Client: The target is a DUF721 domain-containing protein from Flavobacteriales: MRSQEKSIGEILKLMTREYGMELKLLQAQAIDAWYSEVPPVFKEHISEVFMLERKLIVRLDDDVLRHELHYHRSTLVERINGHLDRPLVQEIILK

The starting minibinder is: MSKKAKRQQEKPKTYLELYKGFMAKAEDVRDLYNDGIITYDEAVEQLKQHADQAQKDTDELYAQ

Predicted structure:
């Protein structure tokens, strides 16, 4: 048996980091957390949600709701990051 | 111009679905190794193949 053999779990962990899966997983979890935290009234007006690095990009089709949501961005960032194993979201960009 | 609603063999539509599929396959490989059905080298190669496929699926998900 070779002295350098790693456990299958260690290999899996190295591969998930090498393929960037940890970052993409956190980004996907942040989007899910966004939908769990936003009041239902906003969901009908959200046309697009995605992550760009550490920015959560949200497009809304209603100017009043977009303006209202703007005032809650800091609280939402904190709540979204509270759903994650580690904080990812630095800011929410409303378009 | 709606997204196609056809059943496409249940390909993942989000990264979370893609990741869950990859992890399920990785757990199967680990179980096969722990049960002595495959060797260490076979398990590593299978994990690599699953990761390569997950990367291809990721590229398709985000390129469109």

Consultant: All structures and binding changes here are computed predictions rather than observations.

Client: What does p.Tyr33His do? The binder's Tyr33, in helix 1, rests against target Ile8.

Consultant: Predicted affinity rises sharply, making this the running best. His33 still touches Ile8, so the contacts alone don't explain the gain.

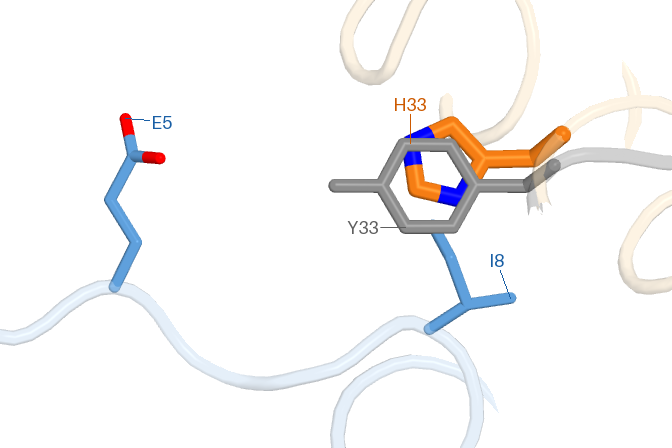
The p.Tyr33His change near target Glu5 and Ile8, with the old side chain gray, the new one orange and target residues blue. Only one of the repeated predictions is pictured each time, with dashes for its possible hydrogen bonds; some don't hold up in repeat predictions, and the text doesn't count them.

Client: And p.Leu16Tyr? In helix 1, Leu16 only grazes target Leu25, Ala28 and Asp32.

Consultant: This is a poorer predicted binder, so Leu16 stays. The tyrosine meets target Ala28 and Ile31 and hydrogen-bonds to Asp32, but the binder shifts, and its Tyr15, Gln55 and Thr58 lose contacts. Accommodating the ring may cost more than it gains.

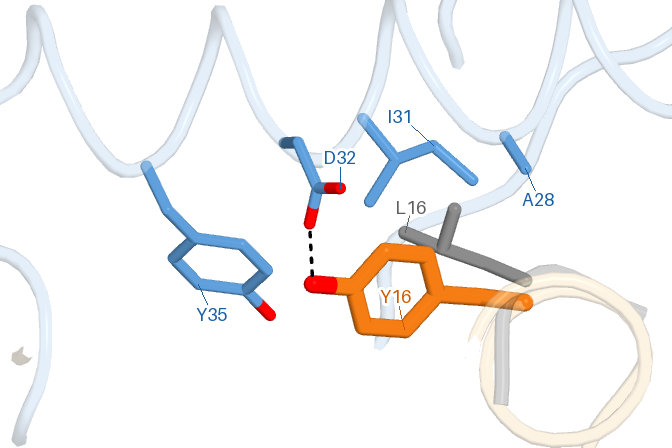
The p.Leu16Tyr change beside target Ala28, Ile31 and Asp32.

Client: What about p.Phe22Leu/p.Leu47Ser? Phe22 in helix 1 touches target Leu12 and Met21, and Leu47 in helix 2 touches target Met15.

Consultant: The pair is predicted to be severely damaging and is dropped. No reliable binding arrangement emerges. Both changes remove hydrophobic surface, a plausible cause, but their effects can't be separated.

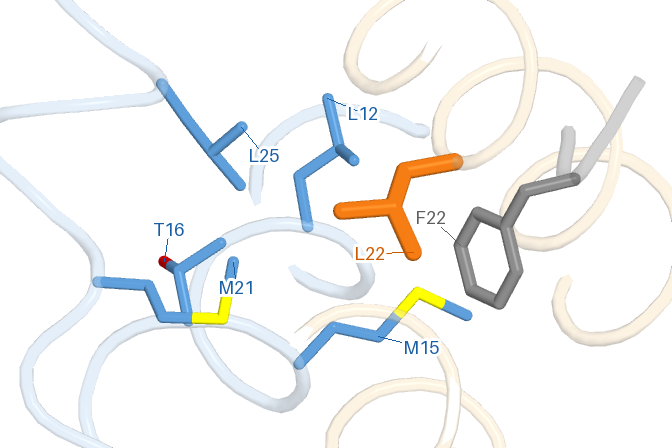
The p.Phe22Leu change with target Leu12, Met15 and Met21.

Client: The binder's Lys48, in helix 2, lies against target Met15. How does p.Lys48Ile fare?

Consultant: Predicted affinity falls steeply, so lysine remains. The binder's placement becomes uncertain. Perhaps branched isoleucine can't imitate a flexible chain that lies along methionine while keeping its charge in water.

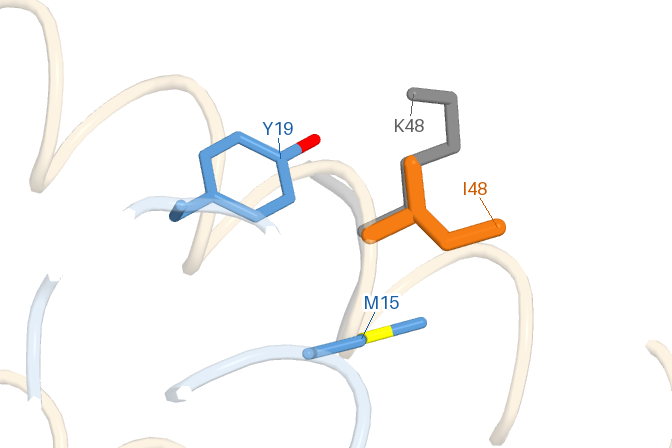
The p.Lys48Ile change near target Met15 and Tyr19.

Client: And p.Tyr40Ser? This helix 2 tyrosine contacts target Lys6 and Ile8 and hydrogen-bonds to the Lys6 backbone.

Consultant: It is a far poorer predicted binder and is set aside. The complex can't be modelled with confidence. Serine is probably too short to reach that backbone or cover Ile8.

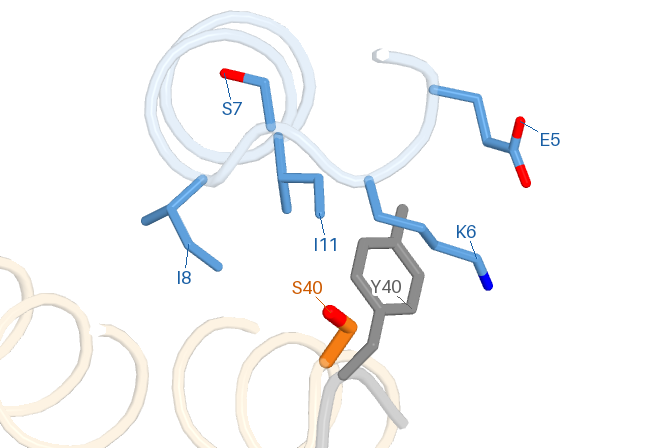
The p.Tyr40Ser change beside target Lys6, Ile8 and Ile11.

Client: What happens with p.Tyr19Leu/p.Lys48Glu? The binder's Tyr19, in helix 1, sits on target Met21 and Leu25, while its Lys48 meets target Met15.

Consultant: Predicted affinity falls a long way, and neither change is kept. There is no dependable structure to inspect. Losing the ring, reversing the charge or both could be responsible.

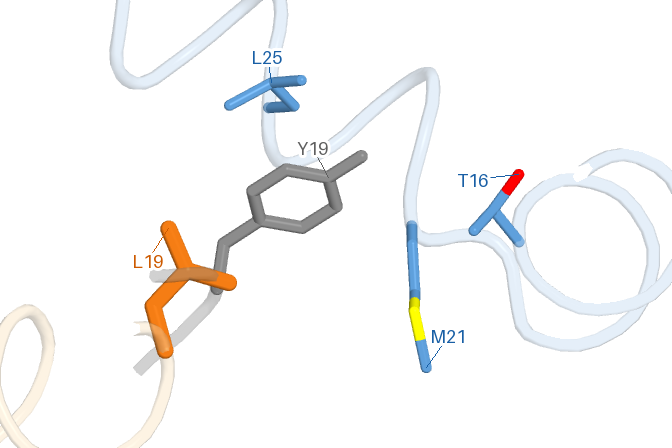
The p.Tyr19Leu change with target Thr16, Met21 and Leu25.

Client: How about p.Phe22Ile alone, replacing the ring against target Leu12 and Met21?

Consultant: That is predicted to be highly damaging, so Phe22 stays. The binder finds no convincing position. Since isoleucine is also hydrophobic, the ring's reach and flat shape probably matter.

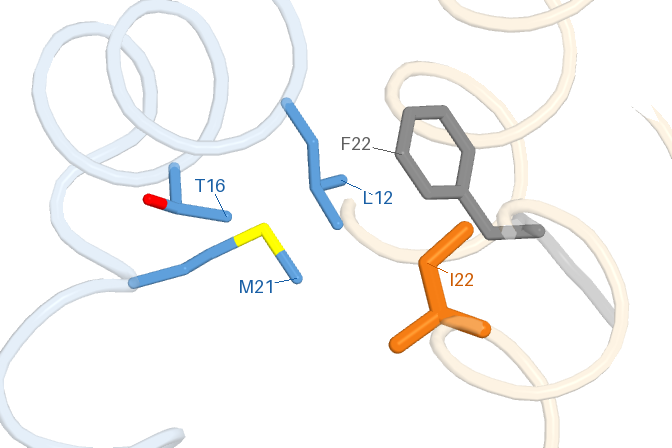
The p.Phe22Ile change near target Leu12, Thr16 and Met21.

Client: Val44, in binder helix 2, touches target Ile11. What does p.Val44Leu give?

Consultant: It gives a much poorer predicted binder, and valine is retained. How the chains meet is left unclear, though the longer leucine may crowd a snug site.

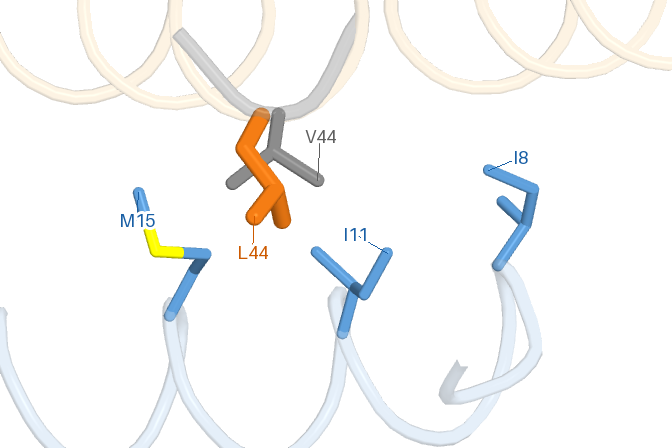
The p.Val44Leu change with target Ile8, Ile11 and Met15.

Client: And p.Tyr15His/p.Lys48Asp? Tyr15 in helix 1 contacts target Met21, Lys24 and Leu25, and Lys48 contacts target Met15.

Consultant: Predicted affinity falls heavily, leaving the running best in place. No trustworthy complex results. Every design replacing Lys48 so far fares badly, but the smaller ring at 15 could also contribute.

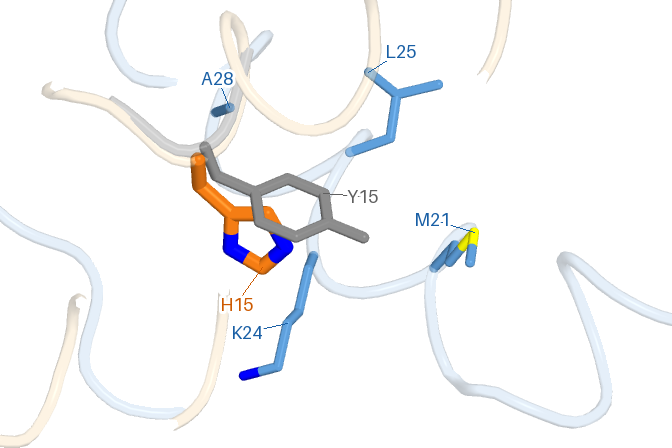
The p.Tyr15His change beside target Met21, Lys24 and Leu25.

Client: What of p.Leu16Lys/p.Ala26Gly, both in helix 1? Leu16 skims target Leu25, Ala28 and Asp32, and Ala26 rests on target Leu12.

Consultant: The pair is predicted to be strongly advantageous and joins His33 in the running best. Lys16 contacts target Ala28 and Gln29 and forms a salt bridge with Asp32, while Gly26 hardly reaches Leu12. The binder's Tyr19 and Phe22 also pick up target Thr16. Charge pairing is a plausible reason, though neither change is assessed alone.

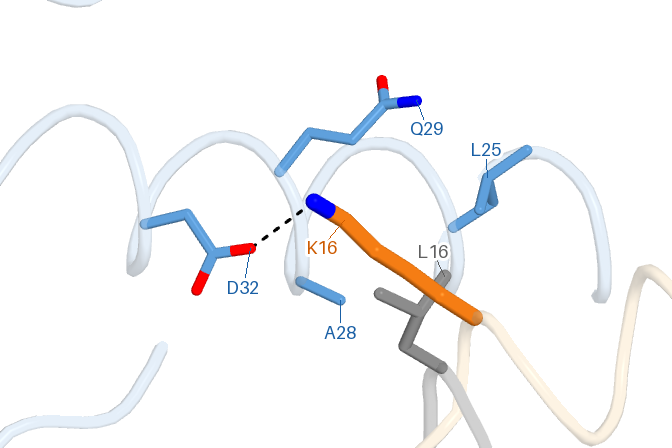
The p.Leu16Lys change with target Ala28, Gln29 and Asp32.

Client: The binder's Tyr19 now touches target Thr16, Met21 and Leu25. What about p.Tyr19Phe?

Consultant: It is predicted to be tolerated, with no clear gain, so tyrosine stays. Phenylalanine keeps the same partners, suggesting that the hydroxyl adds little.

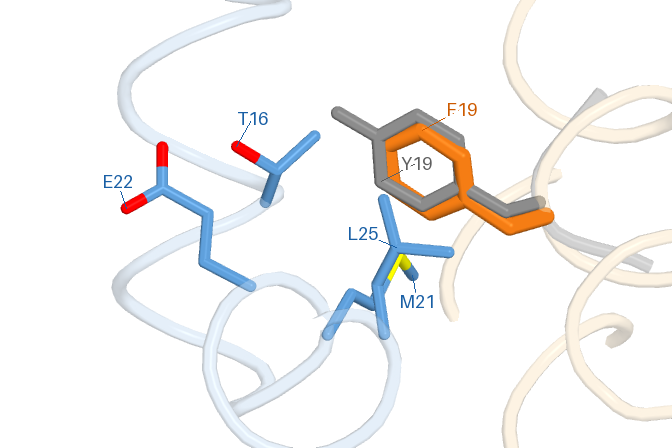
The p.Tyr19Phe change near target Thr16, Met21 and Leu25.

Client: And p.Tyr40Glu? Here Tyr40 covers target Ile8 and Ile11 and hydrogen-bonds to the Lys6 backbone.

Consultant: Predicted affinity falls sharply, and the change is discarded. Glutamate merely brushes Ile8, and the hydrogen bond disappears. As with serine, a polar side chain seems unable to replace the ring on this hydrophobic patch.

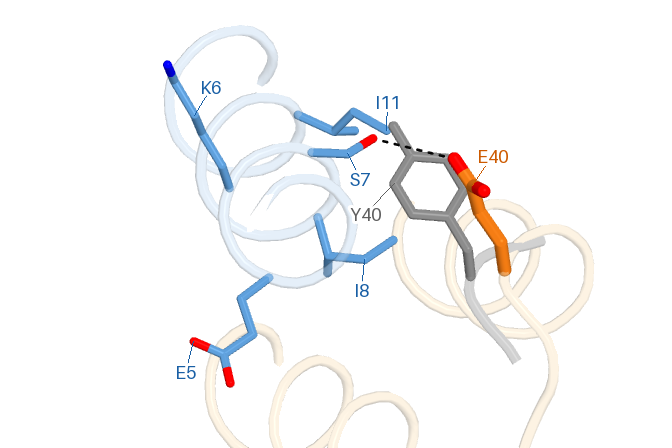
The p.Tyr40Glu change beside target Lys6, Ile8 and Ile11.

Client: Ala51, in binder helix 2, sits against target Tyr19. How does p.Ala51Phe do?

Consultant: The design is a poorer predicted binder, so alanine remains. Phe51 reaches target Met15, Tyr19 and Met21, but binder Lys48 loses Met15, and binder Asp52 loses its hydrogen bond to target Tyr19. The added bulk appears to displace its neighbours.

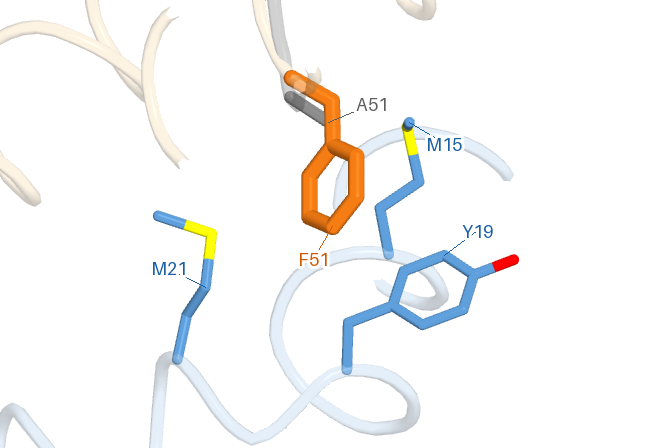
The p.Ala51Phe change with target Met15, Tyr19 and Met21.

Client: What about p.Tyr15Glu/p.Gly26Gln? Tyr15 lies across target Met21, Lys24 and Leu25, while Gly26 scarcely meets target Leu12.

Consultant: Together they are predicted to be very damaging, and neither carries forward. Glu15 hydrogen-bonds to target Gln27 and Gln26 contacts Leu12, but the binder moves. Its Lys16 loses the salt bridge, and its Tyr19 leaves target Met21 and Leu25. Removing the large ring at 15 may unseat the helix, although Gln26 could share the blame.

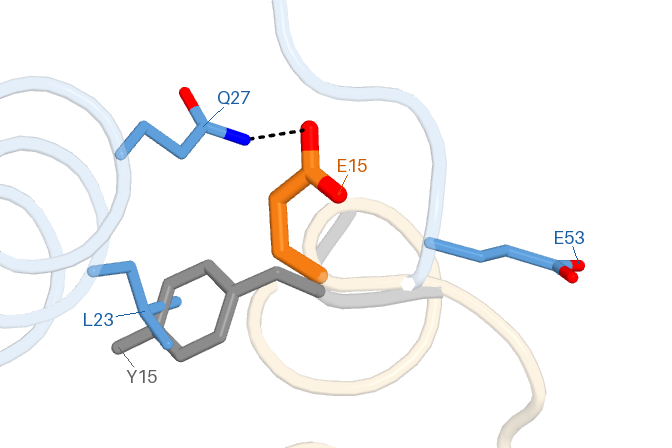
The p.Tyr15Glu change with target Leu23, Gln27 and Glu53.

Client: And p.Pro12Ala? Pro12, in helix 1, has no consistent contact with the target.

Consultant: Predicted affinity rises, and this becomes the running best. Ala12 settles against target Ala28 and Ile31. Binder Met1 now reaches target Tyr35, and binder Ser2 hydrogen-bonds to the backbone of target Ile46 and Ser47. Proline disrupts helices, so replacing it may let the binder's N-terminal stretch lie along the target.

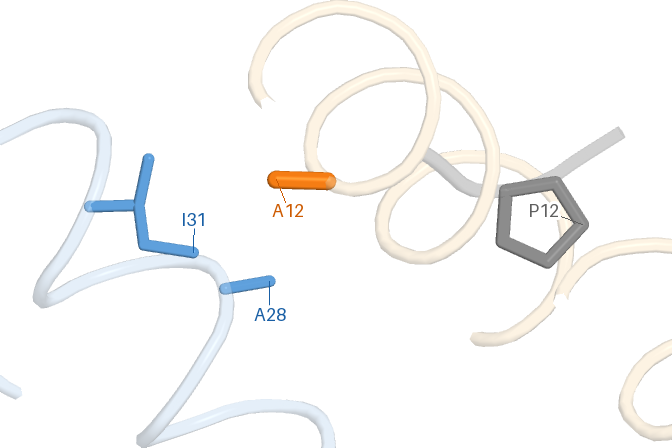
The p.Pro12Ala change beside target Ala28 and Ile31.

Client: Ala43, in binder helix 2, touches target Ile8. What does p.Ala43Ser do?

Consultant: Predicted affinity is essentially unchanged, and Ala43 stays. Serine keeps the Ile8 contact, probably because it is nearly as small.

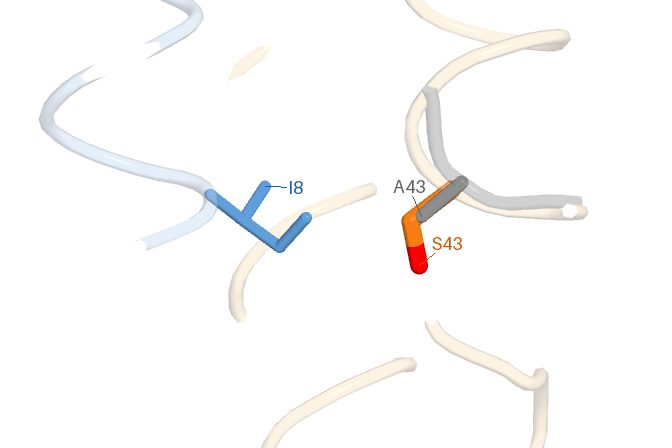
The p.Ala43Ser change next to target Ile8.

Client: How about p.Ser2Gln/p.Glu27Gln? Ser2, in the N-terminal loop, hydrogen-bonds to the backbone of target Ile46 and Ser47, and Glu27 in helix 1 grazes target Leu12.

Consultant: The pair is predicted to be tolerated, without displacing the running best. Gln2 touches target Ile46 and Ser47 and hydrogen-bonds to Asp61, while binder Gln27 still grazes Leu12. Binder Ala5 gains a backbone hydrogen bond with Ser47, and binder Lys48 loses target Met15. The gains and losses may cancel.

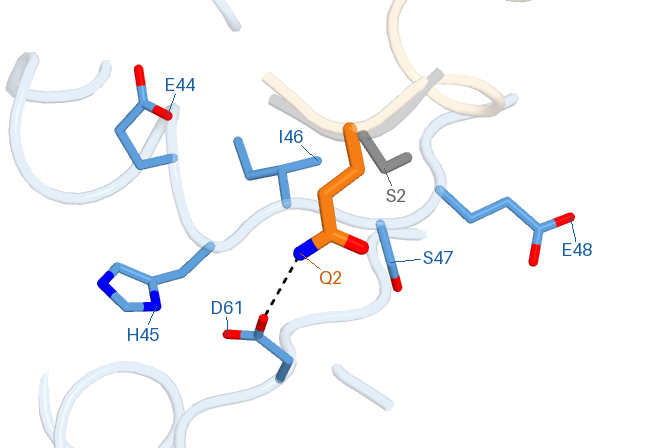
The p.Ser2Gln change near target Ile46, Ser47 and Asp61.

Client: Which design is best overall?

Consultant: The one carrying p.Pro12Ala/p.Leu16Lys/p.Ala26Gly/p.Tyr33His, a far better predicted binder than the start, with a confidently modelled interface: MSKKAKRQQEKAKTYKELYKGFMAKGEDVRDLHNDGIITYDEAVEQLKQHADQAQKDTDELYAQ

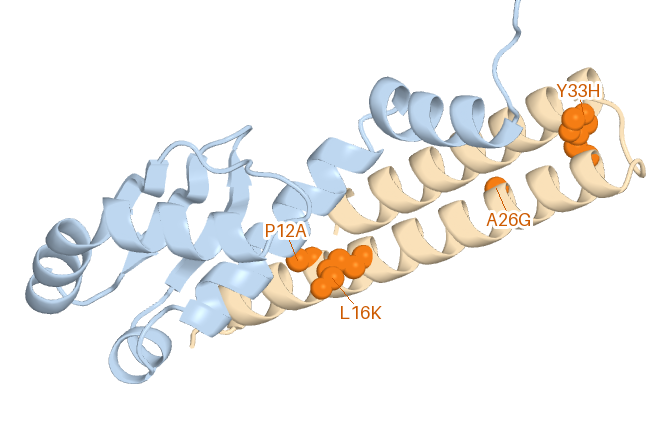
The whole final complex, with the target pale blue, the binder pale orange and side chains that differ from the start as orange spheres.

Client: What does this target want from a binder?

Consultant: The predictions favor covering its hydrophobic helical surface with aromatic rings: binder Tyr15 on target Lys24 and Leu25, tyrosine or phenylalanine at binder position 19 on Met21 and Leu25, and binder Phe22 on Leu12 and Met21. Around target Ile8, they favor histidine at 33, a small residue at 43 and Tyr40 with its hydrogen bond to the target backbone. Helix 2 fares best keeping Val44, Lys48 and Ala51, with Leu47 against target Ile11, Leu12 and Met15.

They also favor a helix-friendly alanine at 12 and a lysine at 16 facing target Asp32, although the evidence for Lys16, Gly26, Tyr15 and Leu47 comes only from paired changes. They argue against trading the rings at 15, 19, 22 or 40 for smaller or charged residues, adding bulk at 44 or 51, and putting tyrosine at 16. Replacing Lys48 is disfavored too, though its Met15 contact alone doesn't explain why. Extra contacts at one position seem to help little when they disturb the surrounding fit.